Fitting a two-helix minibinder to a DinB family protein

A tryptophan sat in the middle of the binding site, on a helix that also offered a histidine, an arginine and a glutamate. The target was a DinB family protein from Halomonas, and the binder was a 66-residue minibinder. All the structures here are models, and every gain, loss or lack of change is a computed estimate rather than a measurement.

Target sequence: MAINDKALALEALIEESLHPLAQLRQFLNSLSSHHYQEVLGERKMHTLGKHVRHIIDHYDALLDKDISSFPASLNYENRKRDVALEQSPPLAVEHLRWIECGLQALKQGSASSHLSLTYPDDPTTLTLDSSLERELAFLTSHTIHHMALIGLLAESLGLRVPETFGVHPCTLRHWQRESLETSARSA

Starting binder: NEAKEKFKEIIKALREMYRELFKMSREFMETGNLEEAEALLKMIRKVAEIFEEVLEEKKKAEKKEQ

Modelled complex:
Amino acid sequence: MAINDKALALEALIEESLHPLAQLRQFLNSLSSHHYQEVLGERKMHTLGKHVRHIIDHYDALLDKDISSFPASLNYENRKRDVALEQSPPLAVEHLRWIECGLQALKQGSASSHLSLTYPDDPTTLTLDSSLERELAFLTSHTIHHMALIGLLAESLGLRVPETFGVHPCTLRHWQRESLETSARSA
Amino acid sequence: NEAKEKFKEIIKALREMYRELFKMSREFMETGNLEEAEALLKMIRKVAEIFEEVLEEKKKAEKKEQ
Repeated sequence: MAINDKALALEALIEESLHPLAQLRQFLNSLSSHHYQEVLGERKMHTLGKHVRHIIDHYDALLDKDISSFPASLNYENRKRDVALEQSPPLAVEHLRWIECGLQALKQGSASSHLSLTYPDDPTTLTLDSSLERELAFLTSHTIHHMALIGLLAESLGLRVPETFGVHPCTLRHWQRESLETSARSA
Repeated sequence: NEAKEKFKEIIKALREMYRELFKMSREFMETGNLEEAEALLKMIRKVAEIFEEVLEEKKKAEKKEQ
């Protein structure tokens, strides 16, 4: 019972991760390097590129290692911070595609669900119990939050952003149901 | 079994190829060689496409052994 249910849950969580990543990749396809690197925000600390690279770094932390091995350790604070990913929409687009391929590969693997999360707590570190499923759910939410910020910043640059951009799949399904109901009443 | 190990080796090789092409593309971008960087991005895309095909063939092979 538990093994088949766990495999179905993992597959569903991976599909939820893939949707916003594809959305982000499609947004970046038409984005100029100038807009991608434009410094924004009150403190002049934001660019679209930094937010995209931040999303990428988190998925790289999950996917760069074979997490099917026991024990697996995950540390999101050990990020590469690759400047080229902050500067080039085409490079970010191709790396997002690669991340999507890596997520598809997880669907086929017999990955261990148990993970150890390393959390810095100066001057030491903490080790937290987690699972692949929990981290995938976190990364989907984390990506959605950063995409909402990307959308707001892009709009401040005068760019048009799809209404569904940075919206959780559950919310999108709810909006779709409401739209169909409104259209039926108007017909 | 033997087919599963061969797919694992192929996927490992694809990951290594991706890393090297990504690094080269980044280096060409940093030195202003934008035409070369663009050519490498196209190669990176093809590696991802091959990876997807390998995953599909692995799935078929596992199904056949059942």

That tryptophan, the target's Trp98, lay against the binder's Arg15 and Tyr18 from helix 1 and Val47 and Phe51 from helix 2. Each variant was made from the best design so far, the current lead, and compared with it.

The first variant changed the binder's Glu49 to Asp, on helix 2, where the glutamate had no steady target contact. Predicted affinity rose, and this became the current lead. Asp49 formed a salt bridge with the target's Arg97, as did the binder's Glu52, while the binder's Arg45 gained a backbone hydrogen bond to it. The shorter acid may have settled more readily beside the arginine.

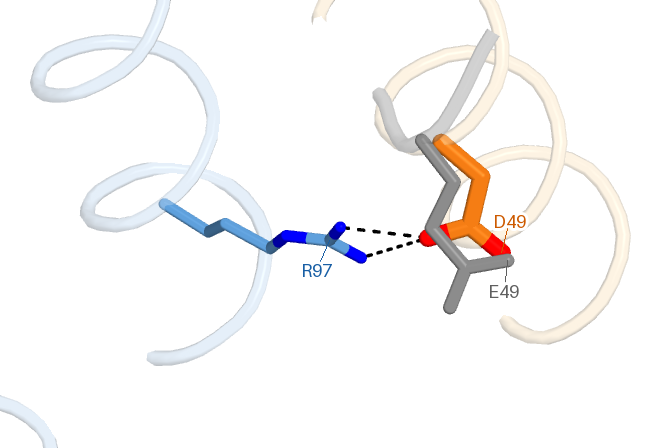
Glu49 to Asp beside the target's Arg97, with the old side chain gray, the new one orange and target residues blue. Throughout, dashed lines are the polar contacts of just the one model drawn; the discussion ignores those that don't recur across predictions.

Glu9 to Gly removed a helix 1 side chain with no lasting target contact. Predicted affinity held level, and the swap was not kept. Glycine made no contact either, as suited a position away from the interface.

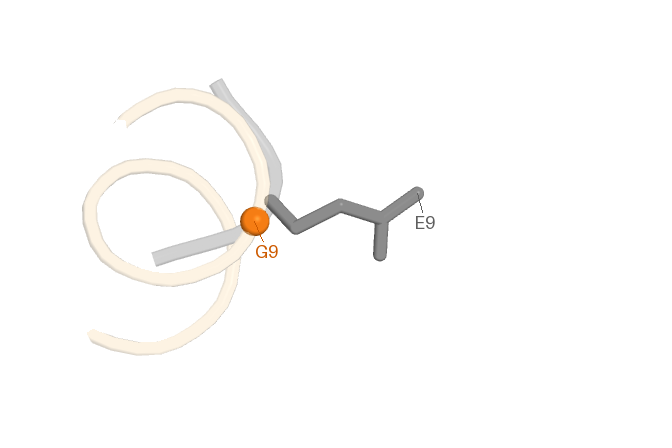
Glu9 to Gly, with no target residue near enough to draw.

Tyr18 to Phe took the hydroxyl off a ring that rested on the target's His95 and Trp98 and hydrogen-bonded to His95. Predicted affinity fell sharply, and no reliable pose emerged. Since only the hydroxyl differed, that hydrogen bond was probably an anchor.

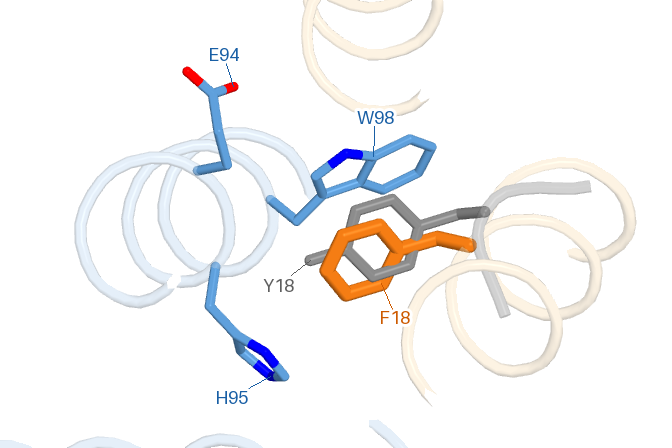
Tyr18 to Phe near the target's Glu94, His95 and Trp98.

Late in helix 2, Leu55 lay against the target's Gln104, Ala105 and Gln108, with a backbone hydrogen bond to Gln108. Changing Leu55 to Gly was expected to reduce affinity greatly. The binder could no longer be placed with confidence, likely because glycine offered no nonpolar side chain and tends to loosen helices.

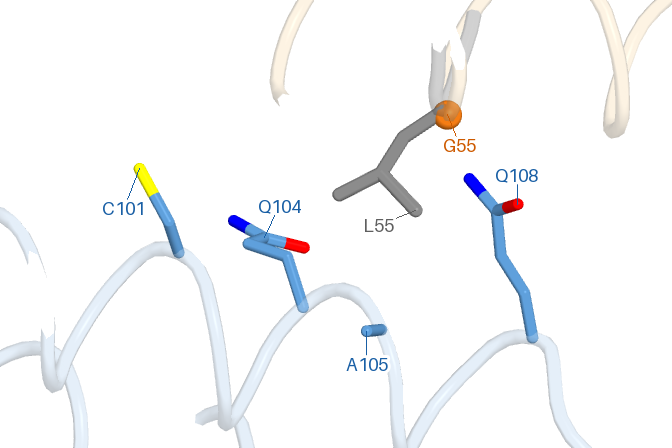
Leu55 to Gly, laid onto the earlier pose, with the target's Cys101, Gln104, Ala105 and Gln108.

The next variant paired Leu55 to Asn, at that same patch, with Ile44 to Lys, where the isoleucine leaned on the target's Glu94. Predicted affinity dropped steeply, leaving the pose uncertain. Both swaps made a greasy side chain polar, and either could have been responsible.

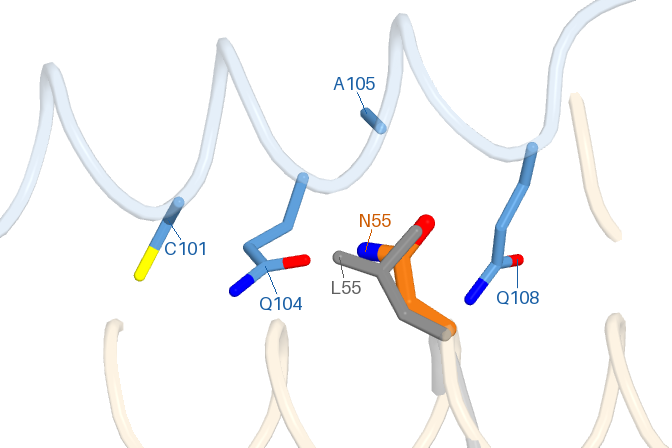
Leu55 to Asn, laid onto the earlier pose, with the target's Cys101, Gln104, Ala105 and Gln108.

Lys4 to His came with Phe22 to Met, both on helix 1. The lysine only grazed the target's Ser110, whereas the phenylalanine covered Asp82, Leu85, Leu91 and His95. Together they were expected to reduce affinity. His4 had no steady contact, Met22 kept only Leu91 and His95, and the binder's Arg45 came near the like-charged Arg97. Losing the broad aromatic ring was the likelier cause, though it was not tested alone.

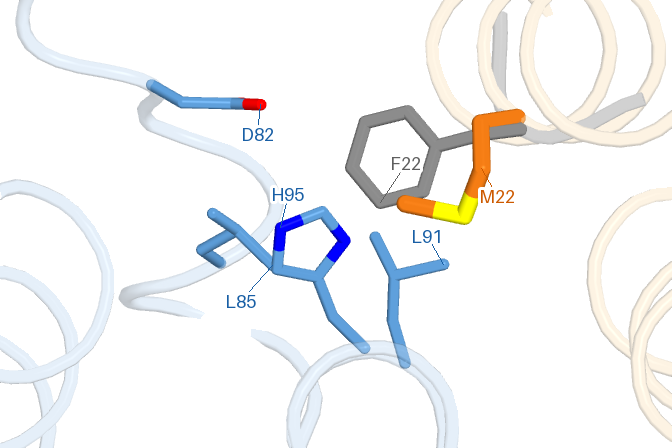
Phe22 to Met among the target's Asp82, Leu85, Leu91 and His95.

Asp49 to Val replaced the acid paired with the target's Arg97, while Lys59 to Glu reversed a charge that brushed Gln108. A large fall in predicted affinity followed, with no dependable pose. A nonpolar valine may have suited the arginine's surroundings poorly, but the two effects could not be separated.

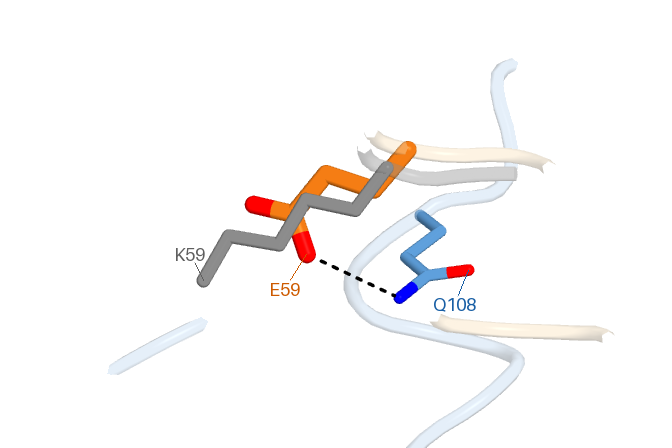
Lys59 to Glu near the target's Gln108.

Met29 to Val shortened a helix 1 residue that touched the target's Ser88 and Leu91. The swap was expected to enhance affinity and was carried forward. Val29 sat against Ala84 and Ser88, and the binder's Glu30 now reached Ala84 too. A compact side chain perhaps let this end of the helix nestle closer.

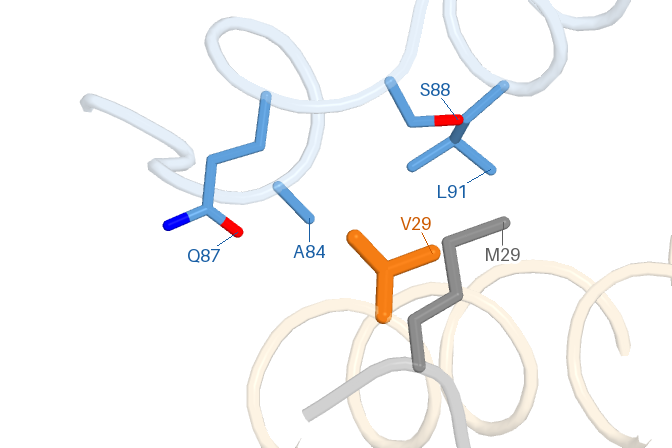
Met29 to Val with the target's Ala84, Gln87, Ser88 and Leu91.

On helix 2, Leu41 to Phe enlarged a residue resting on the target's Pro90, Leu91 and Glu94, and Phe51 to Ala removed a ring lying on Trp98, Cys101 and Ala105. Predicted affinity plunged, and the model found no convincing pose. Crowding at the first position, a cavity at the second, or both could explain it.

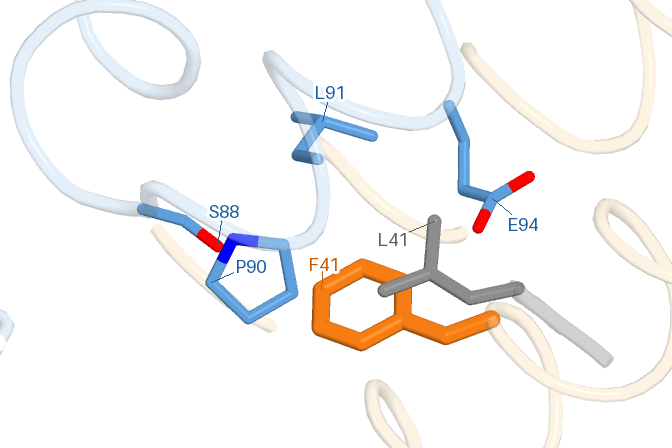
Leu41 to Phe beside the target's Ser88, Pro90, Leu91 and Glu94.

Tyr18 to Leu, at the contact with the target's His95 and Trp98, was combined with Lys58 to His, where the lysine hydrogen-bonded to the backbone of Gln108. The pair was expected to reduce affinity severely and gave no trustworthy pose. Like phenylalanine, leucine could not hydrogen-bond to His95, a plausible cause, although His58 may have contributed.

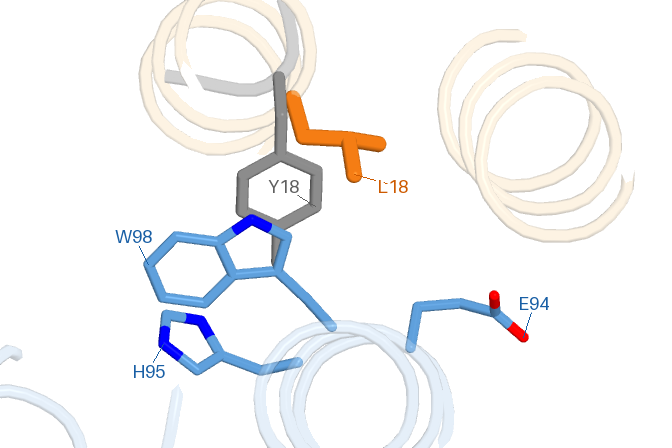
Tyr18 to Leu near the target's Glu94, His95 and Trp98.

Ile11 to Gln changed a helix 1 residue with no steady contact, and Ala48 to Thr enlarged a helix 2 residue touching the target's Arg97. Predicted affinity rose, making this the current lead. Gln11 just reached Gln108, and Thr48 lay against both Arg97 and Trp98. Meanwhile Arg45 lost its backbone bond to Arg97, Val47 eased off Trp98, and Leu55 left Gln104. Threonine may have filled spare room beside the tryptophan, but neither swap could take sole credit.

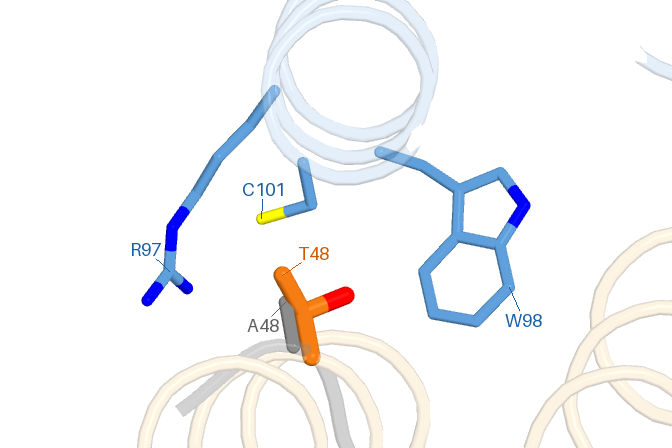
Ala48 to Thr with the target's Arg97, Trp98 and Cys101.

Val47 to Ile and Lys58 to Ile altered residues that skimmed the target's Trp98 and rested on Gln108, respectively. Predicted affinity barely moved, and the current lead stayed. Both isoleucines repeated the old contacts, suggesting that position 58 did not need a charge.

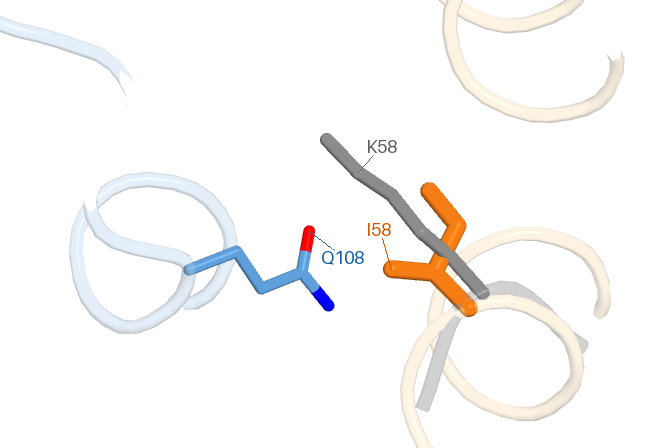
Lys58 to Ile next to the target's Gln108.

Phe22 to Tyr added a hydroxyl to the ring on the target's Leu85, Leu91 and His95, while Val47 to Leu changed the light contact with Trp98. With predicted affinity about the same, neither was adopted. Tyr22 kept Leu91 and His95 and traded Leu85 for a hydrogen bond to Asp82. Leu47 had no steady contact, and Arg45 regained its backbone bond to Arg97. Either aromatic ring seemed able to serve at position 22.

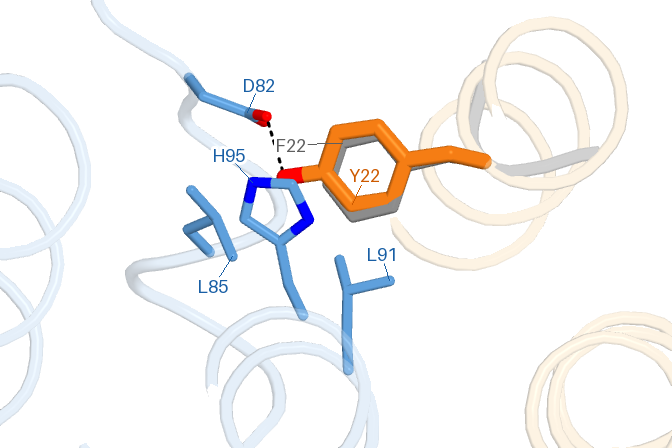
Phe22 to Tyr among the target's Asp82, Leu85, Leu91 and His95.

Lys46 to Glu reversed the charge of a helix 2 residue with no stable target contact. Predicted affinity fell. The glutamate had no such contact either, so the contacts did not explain the loss.

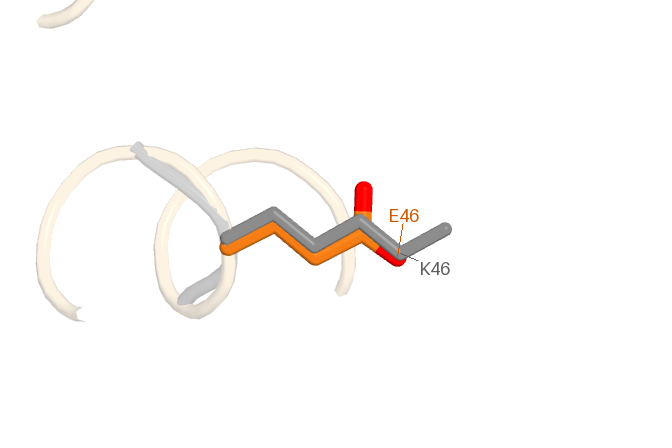
Lys46 to Glu, with no target residue within drawing range.

Asp49 to Ser and Glu52 to Thr replaced the acids salt-bridged to the target's Arg97, the glutamate also lying on Cys101. Predicted affinity was essentially unchanged, and the current lead stood. Ser49 only brushed Arg97, and Thr52 only brushed Cys101. Leu55 regained Gln104, Phe51 lost Ala105, and Arg45 drew near the like charge of Arg97. The salt bridges thus looked dispensable, and the earlier gain at position 49 may have owed something to a shorter polar side chain.

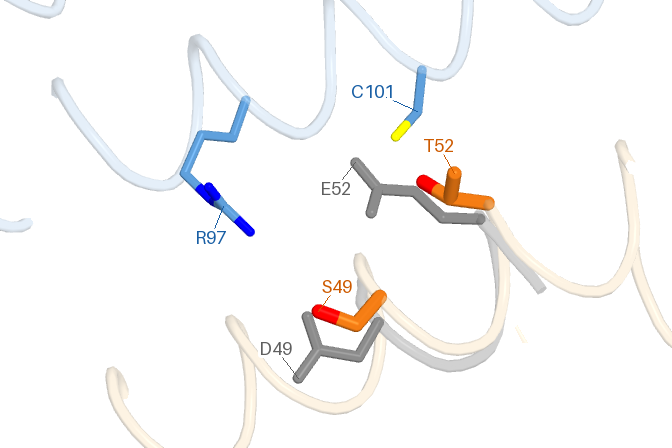
Glu52 to Thr and Asp49 to Ser with the target's Arg97 and Cys101.

Glu62 to Arg flipped a charge near the end of helix 2 that glanced off the target's Gln108. It made little difference to predicted affinity and was set aside. Arg62 grazed Lys107 and Gln108, probably too loosely for its charge to count.

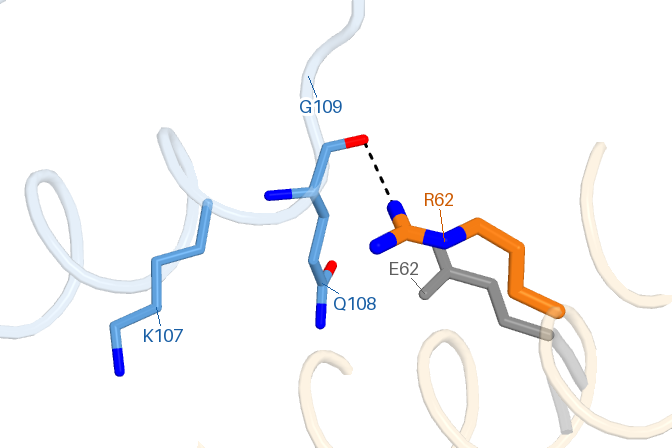
Glu62 to Arg near the target's Lys107, Gln108 and Gly109.

Arg26 to Ser trimmed a helix 1 residue that lay on the target's Asp82 and Ala84 and formed a salt bridge with Asp82. Predicted affinity stayed about level, so the arginine remained. Ser26 hydrogen-bonded to Asp82, which may have made up for the lost ion pair.

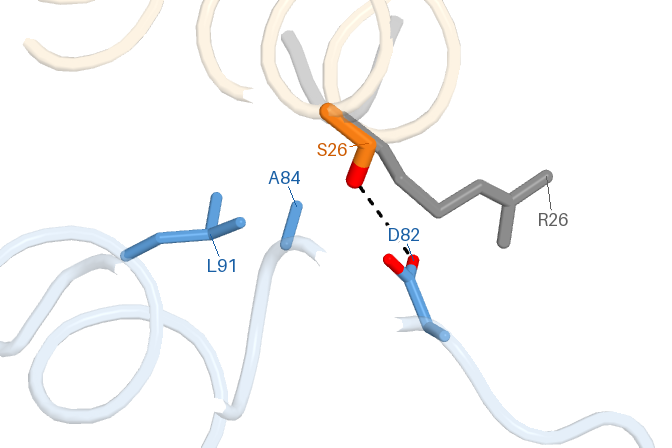
Arg26 to Ser with the target's Asp82, Ala84 and Leu91.

The best design overall carried Ile11 to Gln, Met29 to Val, Ala48 to Thr and Glu49 to Asp. Its predicted affinity was far above that of the starting binder, and its interface was modelled with confidence.

Final binder: NEAKEKFKEIQKALREMYRELFKMSREFVETGNLEEAEALLKMIRKVTDIFEEVLEEKKKAEKKEQ

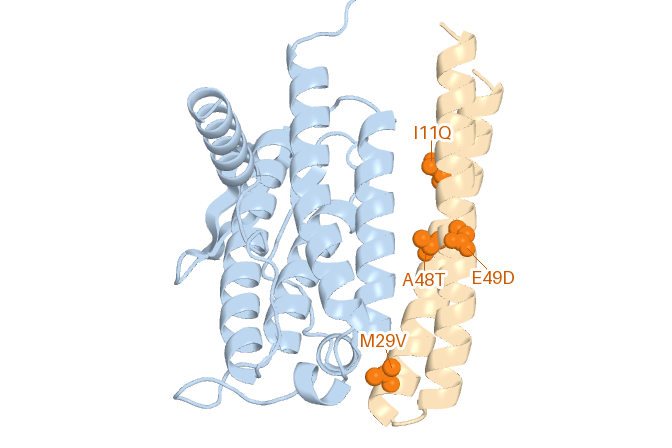
The final complex, with the target pale blue, the binder pale orange and the side chains that differ from the start as orange spheres.

For this target, the predictions favored a binder with Tyr18 hydrogen-bonding to His95 beside Trp98, an aromatic ring at position 22 over Leu91 and His95, and a nonpolar Leu55 against Ala105. Leu41 and Phe51 also looked worth keeping, though they were only changed together. Compact side chains suited the remaining spaces: valine at 29 by Ala84 and Ser88, a short polar residue at 49 by Arg97, and possibly threonine at 48 by Trp98. The salt bridges to the target's Asp82 and Arg97 appeared replaceable, and the binder's positions 47 and 62 were forgiving. The predictions argued against removing the Tyr18 hydroxyl, stripping side chains from the nonpolar contacts and, for reasons unclear, turning Lys46 into a glutamate.